The site on this DsrE family protein from Comamonadaceae posed a problem of mixed chemistry. Acidic and basic side chains lay among small residues and exposed backbone, so a binder had to satisfy scattered polar groups while still finding surface to lie against.

Target sequence: MRRVFLAWLFVATSAWAGADAPSKFDGAALGAQRAVYQFNYQTPEDLVQGLGYINNHLKALKEFGDSANSHLVVVAHGNELHMLSRLNHAAYPDIYDELKSLSDQGVQFRVCRNAANFRGYKTEDFYDVVTVVPAAMTELAKWQGKGYAYVSGNVIQRTKRAALGPSPAQSKN

Starting nanobody (VHH): QVQLVESGGALVQPGGSLRLSCAASGFTVSTYHMRWYRQAPGKEREWVAGMIGNTGFTSYEDSVKGRFTISRDDARNTVYLQMNSLKPEDTAVYYCNVRDDDTYWGQGTQVTVSS

Backbone model:
Amino acid sequence: MRRVFLAWLFVATSAWAGADAPSKFDGAALGAQRAVYQFNYQTPEDLVQGLGYINNHLKALKEFGDSANSHLVVVAHGNELHMLSRLNHAAYPDIYDELKSLSDQGVQFRVCRNAANFRGYKTEDFYDVVTVVPAAMTELAKWQGKGYAYVSGNVIQRTKRAALGPSPAQSKN
Amino acid sequence: QVQLVESGGALVQPGGSLRLSCAASGFTVSTYHMRWYRQAPGKEREWVAGMIGNTGFTSYEDSVKGRFTISRDDARNTVYLQMNSLKPEDTAVYYCNVRDDDTYWGQGTQVTVSS
């Protein structure tokens, strides 16, 4: 009788195992990182989310790594080139400010000349923080050949938790 | 071979001024994005100011904007950081930086603002 209650107390303390047990945060040191991102977006505005990935990467390196000695390279060859052009600055003024802020922190933005030519852009049509290179594929090969980690810049539409399904968890956003 | 040599760090009183220099060799400062960073004790190295090489466009971290000015002397291949209205929180080792395919740092110069 008393020993059955002791068994229930031990079962209650083991409720942190299995499907009810929460995850742990891994904040282990990242060190310095070198990465090359491929950007190749269908809509120009997808660039905004892609730049968000770069900013999140830098923020994580500032908190858990070595952002000053890290190097993030972006190789762009999609329709986002439209937002990388200084000819379109009046339409998207916040984009230059974000590119410059990231470039100040050491991010490089490199644009494929072939992709630019296809869209009727010349080298001088891009922002001063952008470098135009002969081809995106040779750039991606160059940086990976230097030991840079390849990161897909692929984006999807982001959806808040409340809209993902019929059974939202307790309010925690 | 790329080299960056900082100088001009000193002990100054709050409200004082300093000019830091970064003498560069192995490349031309006017063709690269030149940057100043600083590292306070116990903190990570943080960006302070930058100058885009081809346009000379300058930018500043918010806490130094209006007090610090980055400039360059192309004939001397040297970048400067003029620091005015110095505060104790500006105390740090200041580093010059350039990046091409690789990242290059100078040895740093100590700035101490003592009340």

Every structure and verdict on binding here came from prediction rather than measurement. Numbering runs sequentially along each chain, not by an antibody scheme. Each step edited the best binder so far, called the parent.

Step 1 was R35->H + I52->E. In CDR1, R35 had hydrogen-bonded to the backbone of target S103 and D104; in CDR2, I52 had rested against target K100 and D128. The variant was predicted to perform far worse than the parent. It had no reliable placement, so neither edit could be singled out.

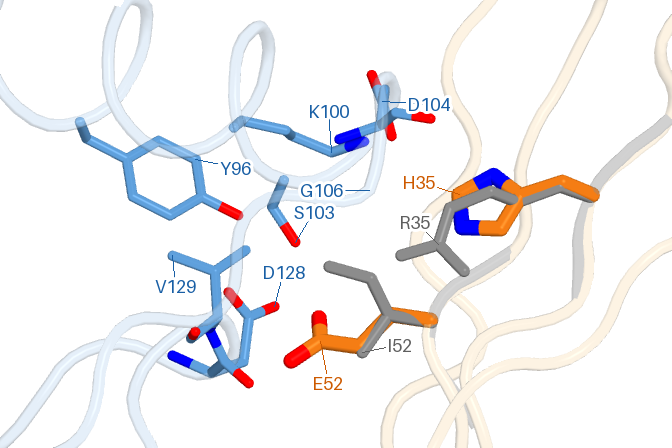
R35->H + I52->E laid onto the parent's pose, with old side chains gray, new ones orange, and target residues, including K100, S103, D104 and D128, blue. Each close-up shows one of several predicted models, with close polar atoms joined by dashes; the text goes by what most predictions agree on, which may be fewer bonds.

Step 2, R35->A, changed only the arginine that bonded to the target's helical backbone. Predicted binding versus the parent: much weaker. Again no dependable complex emerged, suggesting that position 35 needed enough length to reach the helix.

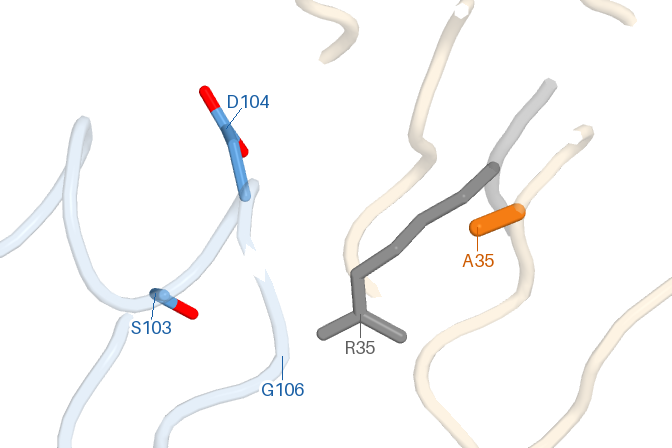
R35->A with target S103, D104 and G106.

Step 3 was D100->G in CDR3, where the aspartate had only grazed target H71, Q108 and W143. Modelled binding improved, and this became the parent. The glycine backbone hydrogen-bonded to target Q108, and that of binder D101 to target K146, although some packing on target H71 and W143 was lost. Removing a little-used side chain probably let the loop bring its main chain into play.

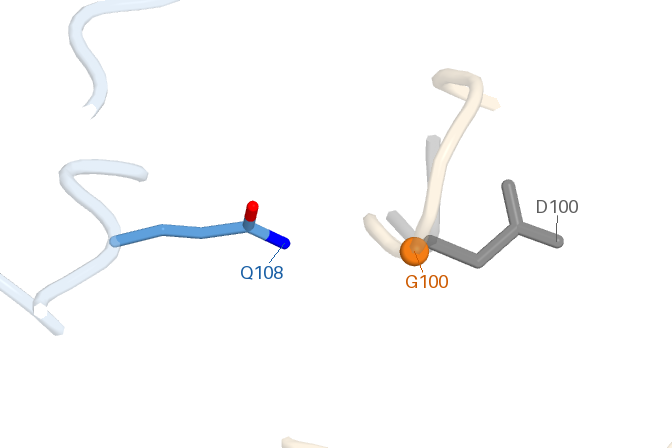
D100->G with target Q108.

Step 4, S59->I, replaced a CDR2 serine that had hydrogen-bonded to target K100 and D104. The computed consequence for complex formation was a large loss. The variant could not be placed with confidence; a branched hydrocarbon presumably suited these charged neighbours less than a small hydroxyl did.

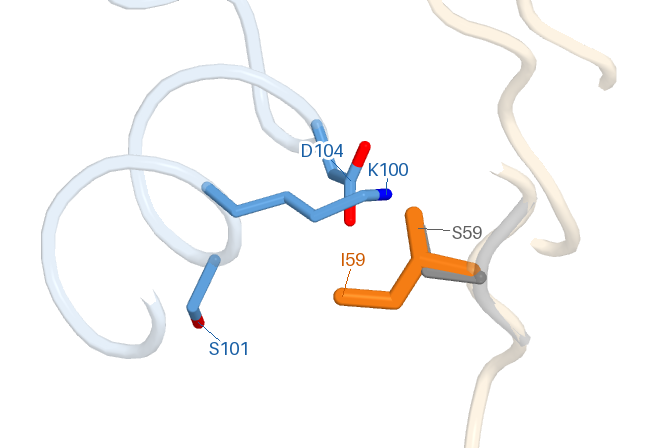
S59->I laid onto the parent's pose, with target K100, S101 and D104.

Step 5, R35->Y, returned to the arginine bonded to the backbone of target S103 and D104. In the modelled complex, the variant bound far more favorably than the parent, and it was carried forward. Tyrosine kept the S103 bond and lay against target D104 and G106, so its ring apparently supplied both reach and packing. The binder's CDR3 also changed partners: D101 moved its salt bridge from target K142 to K146, while D102 left K146 for a salt bridge with target R34 and a hydrogen bond to target Y148.

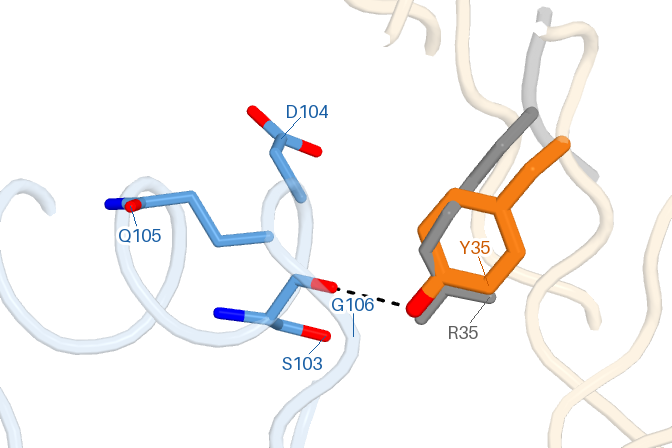
R35->Y with target S103, D104, Q105 and G106.

Step 6 was T55->H in CDR2, where threonine had touched and hydrogen-bonded to target D128. The variant performed far worse than the parent in prediction. Histidine kept both interactions, but binder H33 lost its hold on target S103 and its bond to D104. The larger ring may have displaced the neighbouring loop.

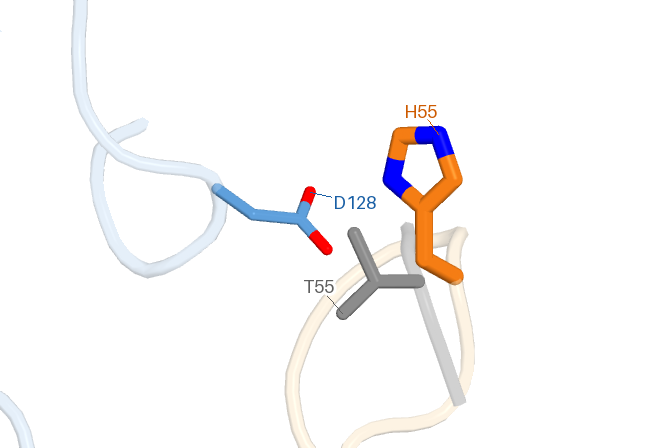
T55->H with target D128.

Step 7, D102->Y, replaced the CDR3 aspartate paired with target R34 and bonded to Y148. Expected binding compared with the parent: weaker. Tyrosine lay against both residues and hydrogen-bonded to R34, while binder H33 lost its bond to target D104. The added packing seemingly did not repay the missing salt bridge.

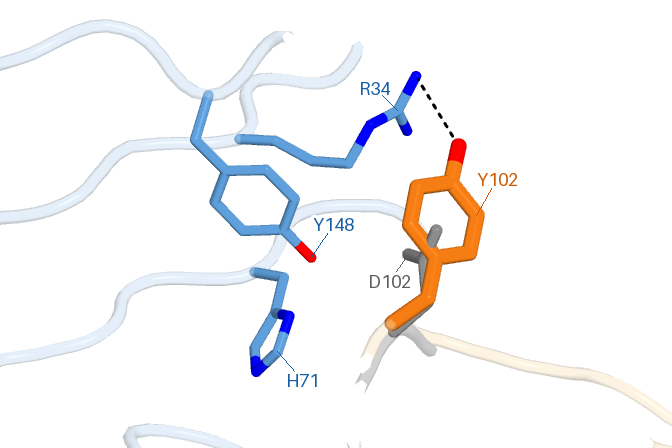
D102->Y with target R34, H71 and Y148.

Step 8 was S59->D + G100->K. The serine had bonded to target K100 and D104, and the glycine backbone to target Q108. Relative to the parent, predicted binding deteriorated sharply. The new lysine kept the backbone bond; D59 formed a salt bridge with target K100 but sat close to target D104. Repulsion between the acids was a plausible cause, though the edits were not separated.

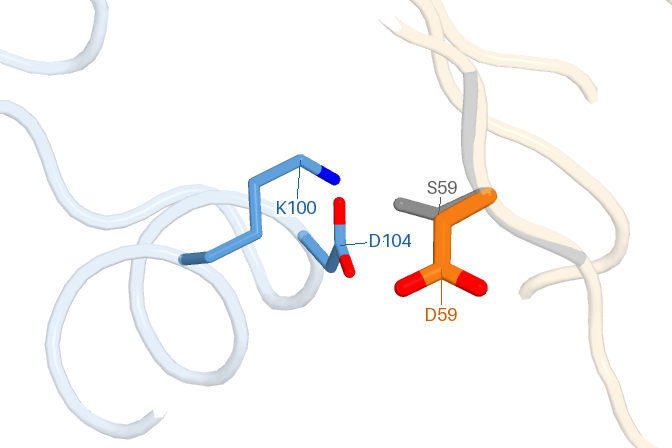
S59->D with target K100 and D104.

Step 9 was T103->D in CDR3, where threonine had only brushed target N69, H71 and Y148. The predicted effect on complex formation was a large loss. Aspartate also made only glancing contacts. Binder R45 gained a bond to target N69, but binder H33 lost its packing on target S103 and D104 and its bond to the latter. A charge without a partner may have unsettled the fit.

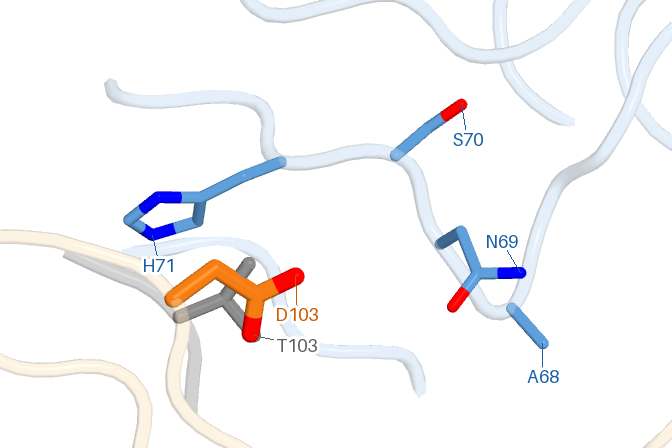
T103->D with target A68, N69, S70 and H71.

Step 10, T55->I, revisited the threonine bonded to target D128. As modelled, the variant bound far less favorably than the parent. Isoleucine still touched D128 but could not hydrogen-bond to it, and binder H33 lost the same contacts as in step 9. Together with the histidine result, this suggested that position 55 needed to be both small and polar.

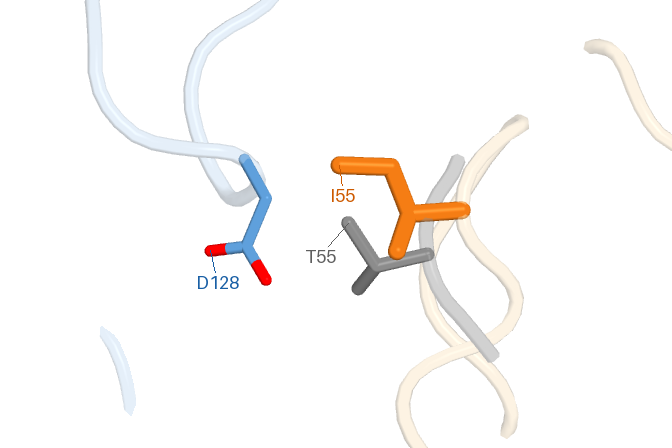
T55->I with target D128.

Step 11 was F57->Y in CDR2, where the ring had rested on target Y96 and K100. The variant was predicted to perform on par with the parent, which was retained. Tyrosine made the same contacts, and its hydroxyl apparently added nothing.

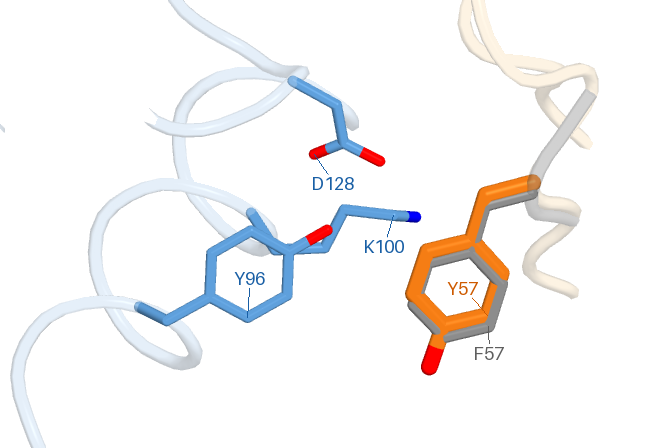
F57->Y with target Y96, K100 and D128.

Step 12 was Y35->N + R99->L. The tyrosine had engaged target S103, D104 and G106; R99, in CDR3, had bonded to target A68 and Q108 and leaned on H71 and G106. Computed binding versus the parent: much weaker. No trustworthy arrangement emerged. Both replacements shortened well-connected side chains, and either could have been responsible.

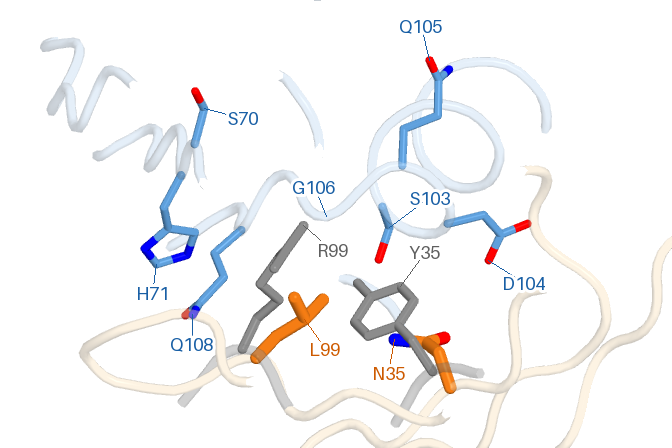
Y35->N + R99->L with target H71, S103, D104, G106 and Q108.

Step 13 was F57->V + T103->L. The phenylalanine had lain against target Y96 and K100, while the threonine had scarcely reached target N69, H71 and Y148. Predicted binding improved, and both edits entered the parent. Valine made little contact and binder H33 lost its bond to target D104, but leucine settled against target N69, S70 and H71. That new packing was the likelier benefit, although neither edit was tested alone.

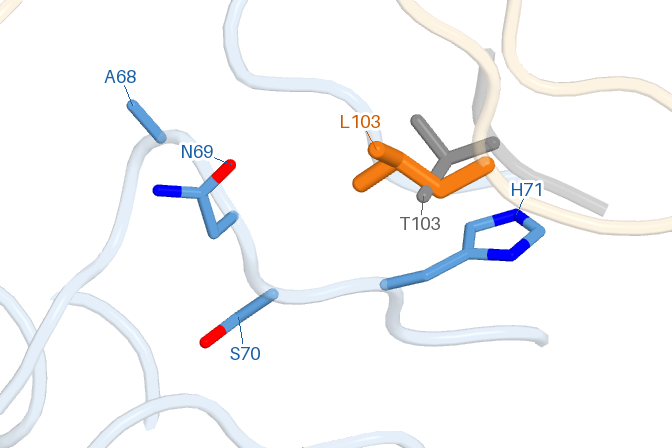
T103->L with target A68, N69, S70 and H71.

Step 14, L103->A, changed the leucine lying on target N69, S70 and H71. The modelled consequence for complex formation was a loss. Alanine kept only the H71 contact, and new contacts from binder R99 and D101 did not compensate. This supported a role for nonpolar bulk at position 103, leaving the contribution of V57 unresolved.

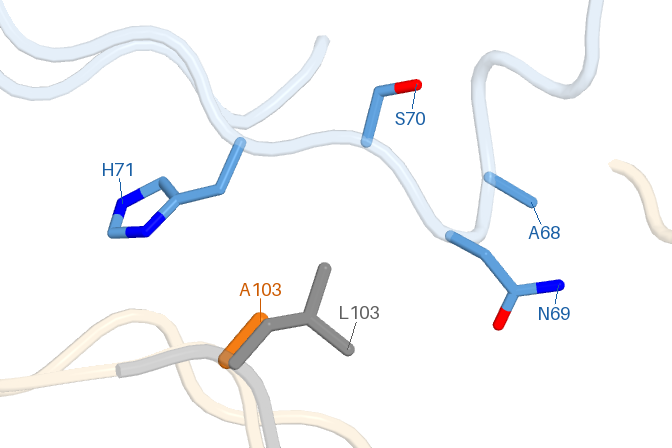
L103->A with target A68, N69, S70 and H71.

Step 15, Y35->R, put the starting residue in place of the tyrosine on target S103, D104 and G106. In the computed complex, the variant bound far less favorably than the parent. Arginine recovered its backbone bonds and binder H33 its bond to target D104. However, the ring's packing vanished, binder N54 left target D128, and binder D102 lost target R34 and Y148. Mirroring step 5, this suggested that tyrosine also helped position CDR3.

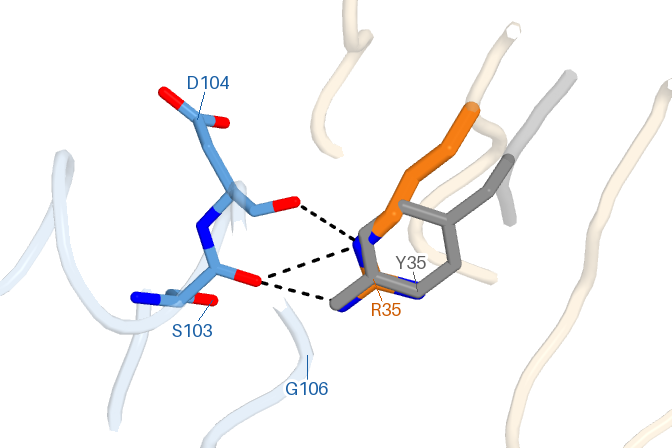
Y35->R with target S103, D104 and G106.

Step 16 was R99->K. The arginine had bonded to the backbone of target A68 and S70, leaned on H71 and G106, and bonded through its own backbone to Q108. The variant was expected to perform about as well as the parent, which stayed. Lysine kept everything except the A68 and S70 bonds, so those probably mattered little.

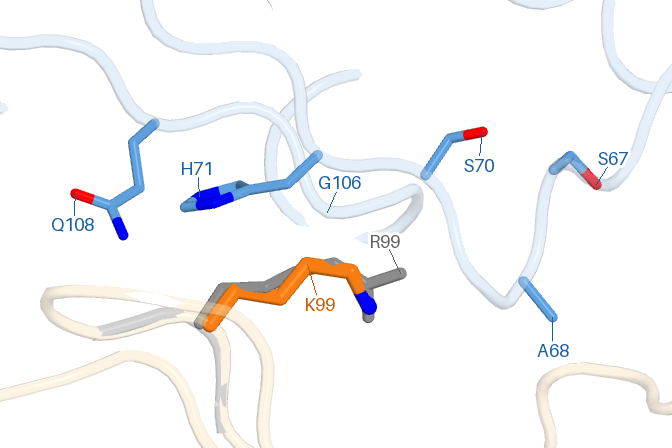
R99->K with target A68, S70, H71, G106 and Q108.

The best design came from step 13 and carried R35->Y + F57->V + D100->G + T103->L. It was predicted to bind far better than the start, with a confidently modelled interface.

Final sequence: QVQLVESGGALVQPGGSLRLSCAASGFTVSTYHMYWYRQAPGKEREWVAGMIGNTGVTSYEDSVKGRFTISRDDARNTVYLQMNSLKPEDTAVYYCNVRGDDLYWGQGTQVTVSS

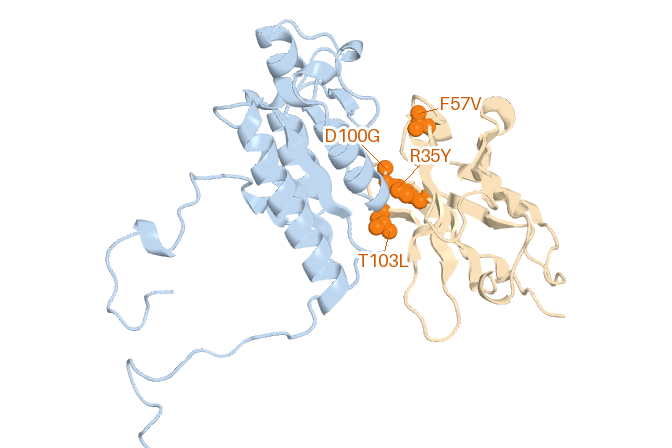
The whole final complex, with the target pale blue, the binder pale orange and side chains that differ from the start as orange spheres.

Along the target's helix, the predictions favored tyrosine at binder position 35, bonding to the S103 backbone and covering D104 and G106. They favored small hydroxyl side chains facing the target's acids: T55 against D128 and S59 against D104. In CDR3 they favored glycine at 100, aspartate at 102 to pair with target R34, and leucine at 103 against target N69 to H71. Position 99 accepted either long basic residue, and position 57 did not appear to need a ring. Binder H33, Y37, W47, I52, N54, D101 and W105 also made contact but were never edited alone. The predictions disfavored a short side chain at 35, bulkier ones at 55 or 59, trading the charge at 102 for a ring, and an acid or alanine at 103. An acid beside target D104 was probably also one to avoid.